# Shaping a minibinder against a hemerythrin-like protein

The target is a hemerythrin-like domain-containing protein from Nitrososphaera gargensis, possibly just one domain of it. The site is a helical surface mixing hydrophobic and charged side chains.

Target sequence: MVFITNFENYDMPTSALRKDHDLIEKAVSAMKTTASLLKDGKKIPESILLPTIDFAKNFTNVCHHGKEEDTLFPALAKVGVPTTMGPIHKMISEHKTTKLIAEKLEEFAKKYLETGDSANLVDALDVYVEHVSAHLWKENNRLFHMANARLQGHEKEVTDALQETETAKLSELGKTRGDYEKMVDDLKENLGTVQ

Starting binder, 89 residues: DDDDWETIEFTINGVEFVVTANGFGLDDDDDDDEEEQYKKANAKLKVLFPNIREELDAFFAKILATKDKKEAKKLFLDLIELIKKEANQ

The predicted pose of the binder on its target:
């Protein structure tokens, strides 16, 4: 008996991560707007800055990078892609840099809320936007194409494992994916009301 | 000879830094020229190490003016020591 698997019924292994990138790109766009408003002398309230930092530290670093590092990259290692050198190693290094920039973003947002001095916050926002935009581009246009090719025959297994990791990371954070989606939508709306 | 160096690697707070004879690369973009790559590196370092912003600006001004690979290597080694000292504070 021969079974024929219908590949049209399965998402590519990286599809869920690409959806994360869409959401992160919206958050990055909000950060770019925040930096522009600060450069124009506008006041940015805590109700914008705290969700911005939460998204950067928790959805991006804990949930999204966690799925990549705990699930995608090990799956690629099992099919022979190195993780201690080459493109995966470079992406892991960039994740660590993203985390450090987000910690500085939080520090400088606190300083801004206490003193009104925005110079370091603007710099951190600009650097975060540049670093993350370049990172997402490399994953979308290079790494994920390689990953999808190397994981042929493993699509359902990797897709299911990514969902399990997402569930675990979001449970750790006490949030749902919908909570972060609403957070980003609210950021865009609230930025539109800044005077 | 010191002229033959190609890379210097170091780690601060778990982040690996790589400096090459032609640039400083956490996130090198092949489309950027050397000056644009240095601007991006300087901006990132100033966010990570805000207390040495003036020293970082002085370093990148010097490295952009330097044509000698031996002098460039010495400048990058001095930068690494500066960053390590600041990171230990």
């Amino acid at each position: 008996m021969v079974f024929i698997t219908n590949f049209e019924n399965y998402d590519m292994p990286t599809s869920a991560l690409r959806k994360d990138h869409d959401l992160i790109e919206k958050a990055v766009s909000a950060m770019k707007t925040t930096a522009s408003l600060l450069k124009d002398g506008k006041k940015i309230p805590e109700s914008i800055l705290l969700p911005t930092i939460d998204f950067a530290k928790n959805f991006t670093n804990v949930c999204h990078h966690g799925k990549e590092e705990d699930t995608l990259f090990p799956a690629l290692a099992k099919v022979g892609v190195p993780t201690t050198m080459g493109p995966i190693h470079k992406m892991i290094s960039e994740h660590k840099t993203t985390k450090l920039i987000a910690e500085k973003l939080e520090e400088f947002a606190k300083k801004y809320l206490e003193t009104g001095d925005s110079a370091n916050l603007v710099d951190a926002l600009d650097v975060y936007v540049e670093h993350v935009s370049a990172h997402l581009w490399k994953e979308n246009n290079r790494l994920f194409h390689m990953a999808n090719a190397r994981l042929q025959g493993h699509e359902k297994e990797v897709t299911d494992a990514l969902q399990e990791t997402e569930t675990a990371k979001l449970s750790e954070l006490g949030k749902t994916r919908g909570d972060y989606e609403k957070m980003v939508d609210d950021l865009k709306e609230n930025l539109g009301t800044v005077q | 000879d010191d002229d033959d160096w190609e890379t210097i690697e170091f780690t601060i707070n778990g982040v690996e830094f790589v400096v090459t004879a032609n640039g400083f690369g956490l996130d090198d973009d092949d489309d950027d020229d050397e000056e644009e790559q240095y601007k991006k590196a300087n901006a990132k370092l100033k966010v990570l190490f805000p207390n040495i912003r003036e020293e970082l600006d002085a370093f990148f001004a010097k490295i952009l003016a330097t044509k000698d690979k031996k002098e460039a290597k010495k400048l990058f080694l001095d930068l690494i020591e500066l960053i390590k000292k600041e990171a230990n504070q």

All structures and binding outcomes here are computed, not measured.

The binder's first helix lays Val47 and Leu48 against the target, flanked by Lys40 and Lys44. Its second strand contributes Val15 and Glu16, with further contacts from Pro50 and Arg53. Each mutant is made from, and compared with, the best design so far, called the working design.

## D27E, D28M, A43I and V47L

What is the predicted effect of these substitutions on binding?

Result: Strongly negative. The binder's Val47 originally nestles among the target's Lys104, Asp123, Ala124 and Val127, while its Asp27, Asp28 and Ala43 only graze the surface. The mutant has no reliable modelled placement. Larger side chains may crowd the helix interface, but no single substitution can be blamed.

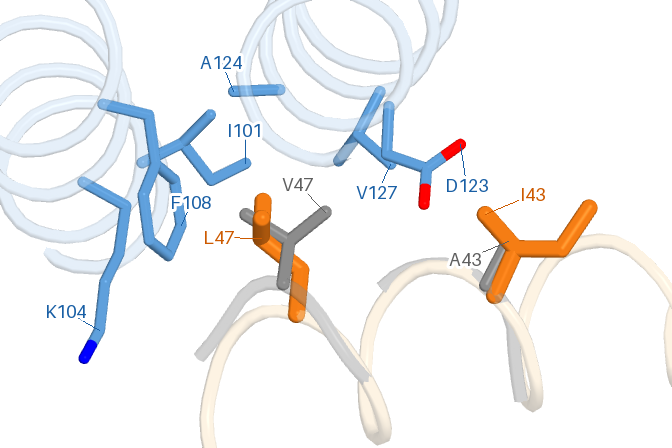
V47L and A43I near the target's Lys104, Ala124 and Val127, with old side chains gray, new ones orange and target residues blue. In every panel, a dashed line is a polar contact in that particular model; only those that persist from model to model count as bonds in the text.

## E16P, A43K, K44R and V47I

Is binding lost with this set?

Result: Yes, predicted binding declines sharply. Binder position 16 trades a hydrogen bond to the target's His89 for contact with Ser93, and position 44 loses its bond to the target's His131. The binder's Ile47 additionally reaches the target's Phe108, but neighbouring Leu48 leaves the target's Ile101. The lost bonds may matter, and proline generally suits strands poorly.

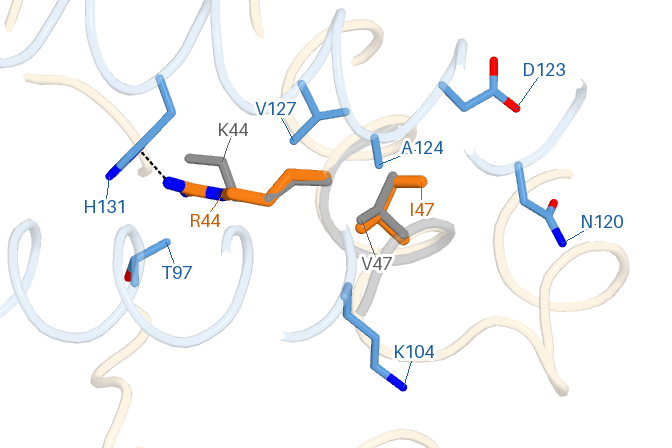
V47I and K44R beside the target's Lys104, Val127 and His131.

## V15I, L26F, K44R and R53F

Are these substitutions harmful or helpful to the complex?

Result: Very harmful, the prediction says, leaving no dependable binding geometry. In the working design, the binder's Lys44 and Arg53 hydrogen-bond to the target's His131 and Asn120, respectively. Phenylalanine cannot replace the latter bond, one possible cause among several.

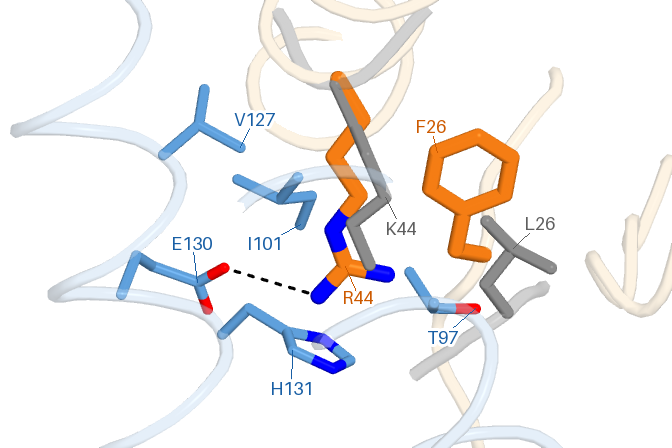
K44R and L26F with the target's Thr97, Val127 and His131.

## V47F

Does V47F disrupt association with the target?

Result: Yes, predicted association is severely disrupted. This substitution alone leaves the binder without a convincing position. Valine fits against the target's Ala124 and Val127, between Lys104 and Asp123, and an aromatic ring is probably too bulky there.

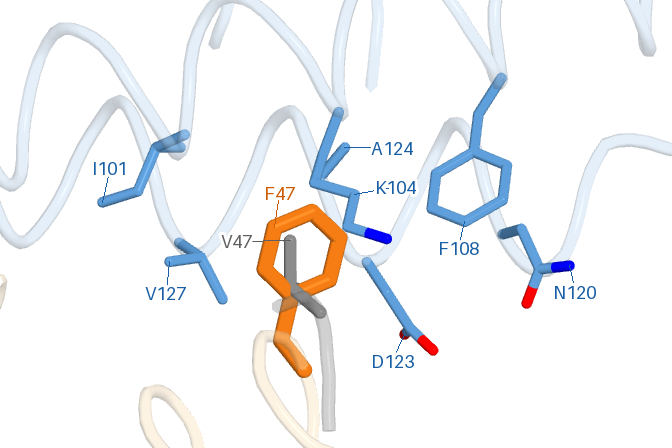
V47F among the target's Lys104, Asp123, Ala124 and Val127.

## D27E, L48Y, P50W and R53L

Is this mutant at least as good as the working design?

Result: No, it is predicted to fall far short, and its placement is uncertain. The binder's Leu48 normally rests on the target's Leu100 and Ile101, and its Pro50 on the target's Phe108. Large aromatics may overfill these contacts, while leucine at 53 cannot make arginine's hydrogen bond.

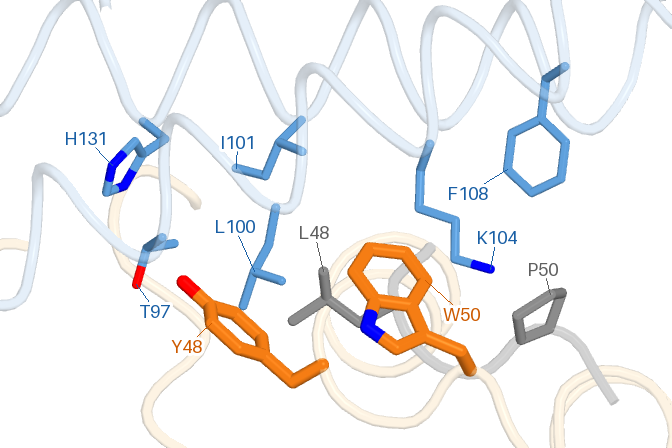
L48Y and P50W facing the target's Leu100, Ile101 and Phe108.

## V15I, L26I, R53N and F59Y

Plainly put, does this combination help or harm binding?

Result: It harms predicted binding. Binder position 15 keeps the target's Leu100 but swaps Lys96 for Thr97. Position 26 loses its faint contacts, and 59 stays off the interface. The binder's new Asn53 makes no lasting contact, perhaps being too short to reach the target's Asn120.

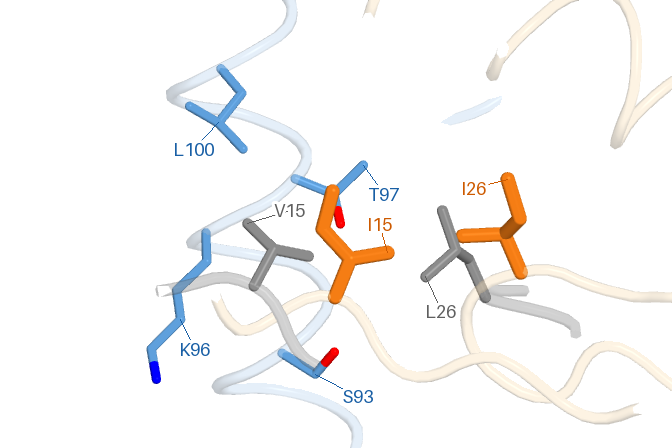
V15I and L26I near the target's Lys96, Thr97 and Leu100.

## V15I, V47A, P50S and R53S

What effect on binding is expected here?

Result: Strongly negative, with no trustworthy arrangement of the complex. Alanine at binder position 47 offers less hydrophobic surface, and the serines replace side chains that meet the target's Phe108 and Asn120. Trimming may leave too little contact, though the effects cannot be separated.

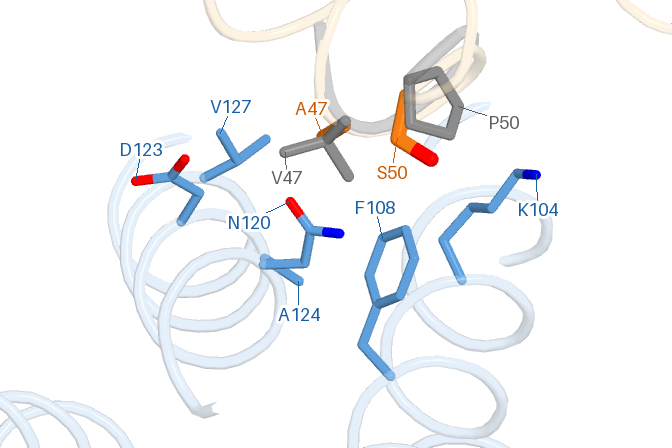
V47A and P50S beside the target's Phe108, Ala124 and Val127.

## K40R

Is binding lost with K40R?

Result: No, predicted binding is preserved. Both side chains lie against the target's Glu130 and form a salt bridge with it, so either positive charge seems to serve. The starting sequence remains the working design.

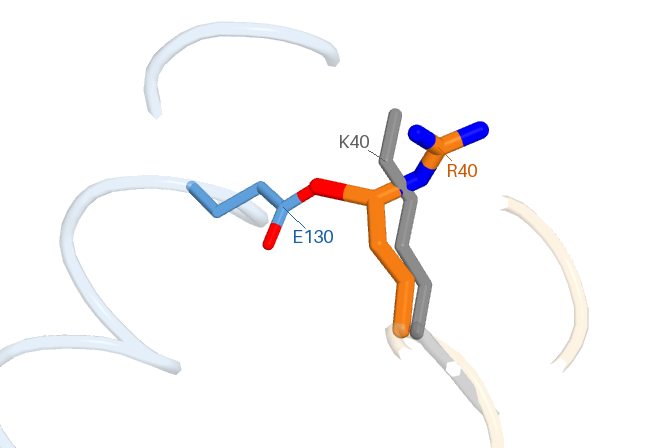
K40R next to the target's Glu130.

## W5F, A21R, E54A and I83L

Do these substitutions hurt or help the complex?

Result: Neither; the prediction is roughly neutral. None of these binder positions holds a steady target contact before or after. The binder's Val15 picks up the target's Thr97 without evident benefit, and the set is not kept.

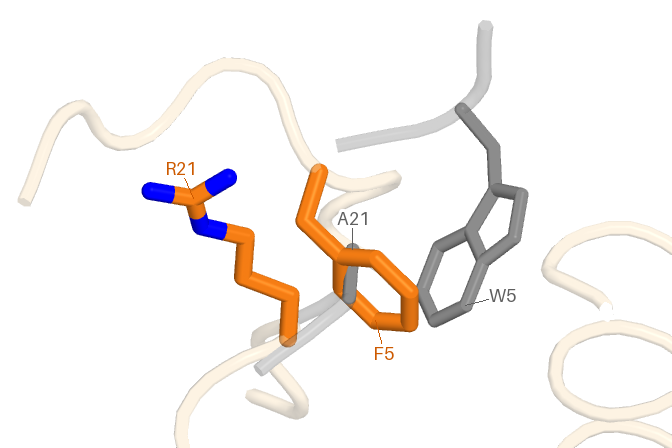
W5F and A21R, with the old binder laid onto the new pose and no target residue close enough to draw.

## V15I

Does V15I by itself disrupt association?

Result: No, modelled association is essentially unaffected. Isoleucine gives up valine's contact with the target's Lys96 but retains Leu100, a suitable hydrophobic partner for either. It is not adopted here, but its neutrality suggests that other substitutions drive the losses in earlier mutants containing it.

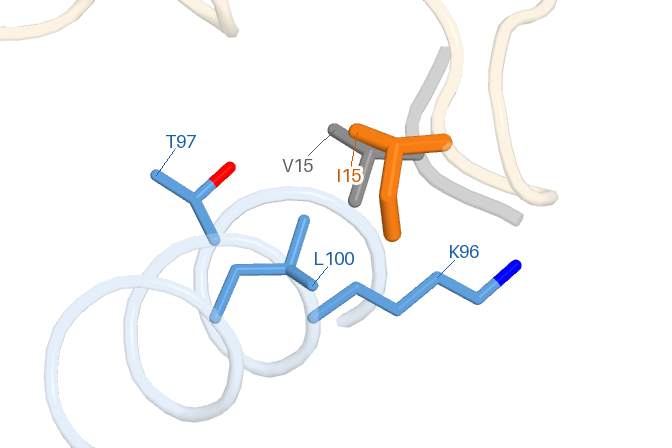
V15I with the target's Lys96, Thr97 and Leu100.

## K39R

Does K39R match or beat the working design?

Result: Yes, it surpasses it in predicted binding. The binder's Lys39 has no stable target contact, whereas Arg39 forms a salt bridge with the target's Glu130, taking that role from the binder's Lys40. Arginine's long reach and broad charged tip may suit this angle of approach.

The backbone of the binder's Asp28 also gains a hydrogen bond to the target's Lys90. The improvement comes despite the binder's Glu36 now lying near the target's like-charged Glu130. K39R is carried forward.

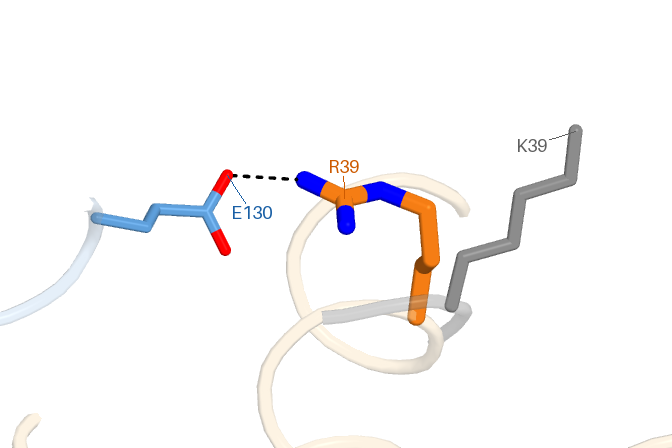
K39R alongside the target's Glu130.

## K40R alongside Arg39

Does K40R help or harm in this setting?

Result: Neither, really, as computed. Lysine and arginine both touch the target's Glu130 without a salt bridge, perhaps because the binder's Arg39 already supplies one. The working design keeps Lys40.

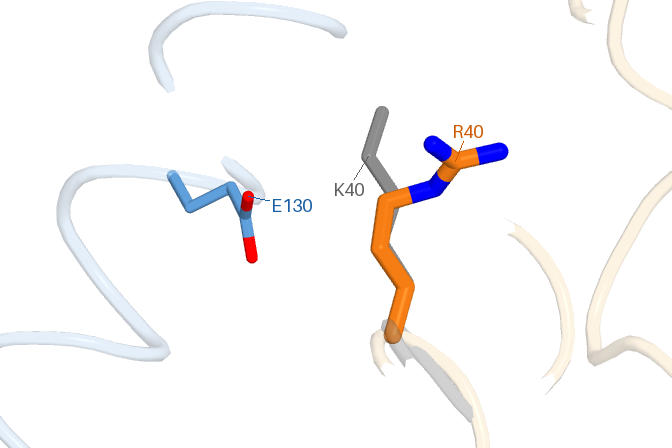
K40R and the target's Glu130.

## L26V

What is the predicted effect of L26V on binding?

Result: Neutral. Both side chains merely brush the target's Thr97, so shortening this binder loop residue probably sacrifices little. Leu26 stays.

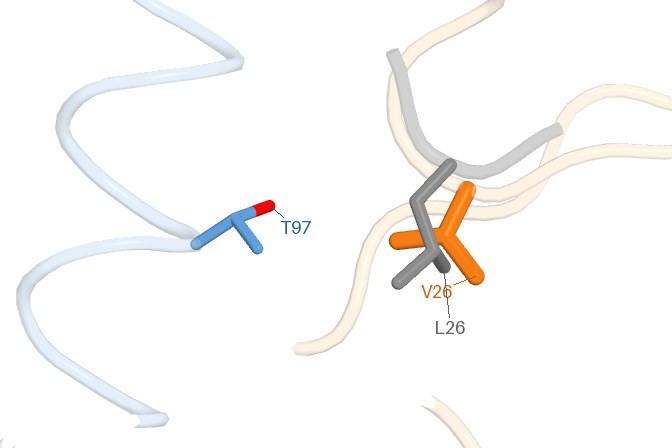
L26V near the target's Thr97.

## D4N

Is binding lost with D4N?

Result: No, it is expected to hold. Binder position 4 has no persistent target contact either way. The binder's Asp28 loses its backbone bond to the target's Lys90, apparently at little cost. D4N is set aside.

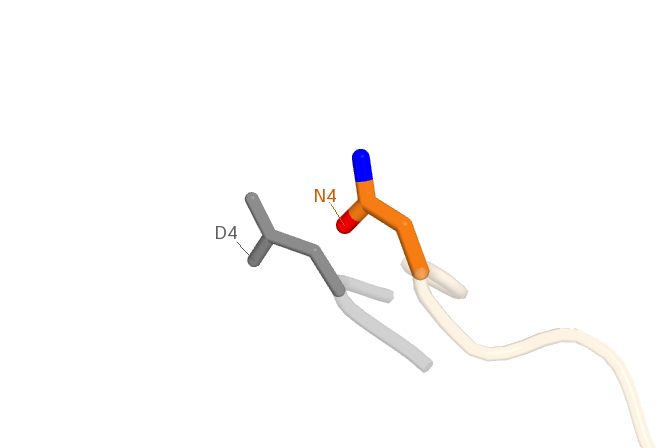
D4N, with no target residue close enough to draw.

## D29G

Is D29G harmful or helpful?

Result: Neither, in the prediction. The binder's Asp29 only skims the target's Lys90 and Lys138, and glycine skims Lys138 and Arg142. Such light contact suggests that this negative charge contributes little. The working design is unchanged.

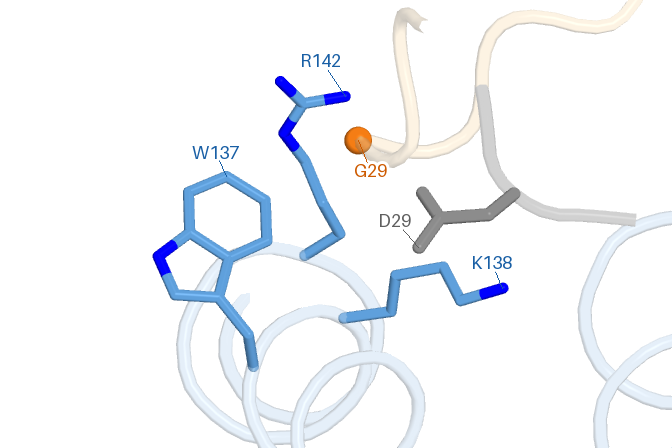
D29G near the target's Trp137, Lys138 and Arg142, with the old binder laid onto the new pose.

## F10H, V15I, D28G and N88A

Does this combination disrupt association?

Result: No, predicted association is promoted. Binder positions 10 and 88 remain off the interface, Ile15 keeps contact with the target's Leu100, and Gly28 keeps the backbone bond to the target's Lys90.

The gains appear nearby in the binder's loop: Asp27 meets the target's His131, and Asp30 forms a salt bridge with the target's Lys90. Glycine's flexibility may let the loop settle, but no mutant isolates D28G. All four substitutions are carried forward.

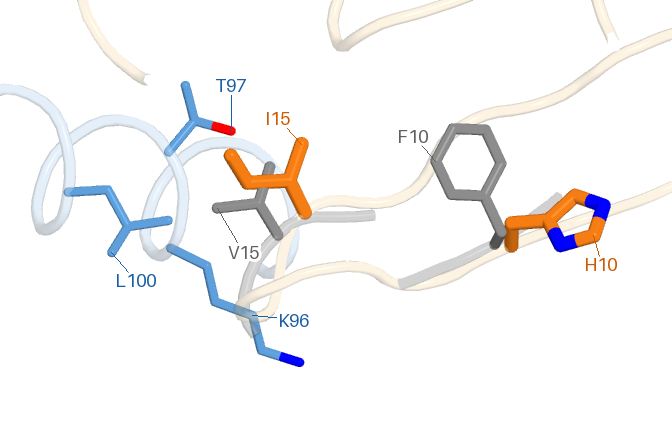
V15I and F10H, with the target's Lys96, Thr97 and Leu100.

## The final design

The best design overall carries F10H, V15I, D28G, K39R and N88A. It is predicted to bind better than the start, with a confidently modelled interface.

Final sequence: DDDDWETIEHTINGIEFVVTANGFGLDGDDDDDEEEQYRKANAKLKVLFPNIREELDAFFAKILATKDKKEAKKLFLDLIELIKKEAAQ

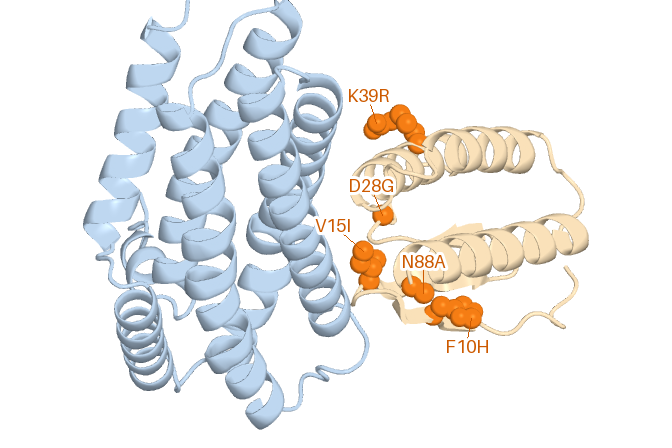
The whole final complex, with the target pale blue, the binder pale orange and side chains that differ from the start as orange spheres.

## What this target wants

The predictions favor compact hydrophobic packing: binder Val47 against the target's Ala124 and Val127, Leu48 against its Leu100 and Ile101, and Pro50 against its Phe108. Valine or isoleucine serves at binder position 15.

Around this core, they favor binder Arg39 paired with the target's Glu130, with lysine or arginine at 40. The final model also places binder Lys44 on the target's Val127 and His131, and hydrogen-bonds binder Glu16 and Arg53 to the target's His89 and Asn120. In the binder's acidic loop, Asp27 bonds to the target's Ser93 and Thr97, while Asp30 and Asp31 pair with the target's Lys90 and Arg142.

The clearest thing to avoid is phenylalanine at binder position 47. Every mutant altering binder position 16, 44, 47, 48, 50 or 53 fares worse in the predictions, though all except V47F combine several substitutions, so individual blame remains uncertain.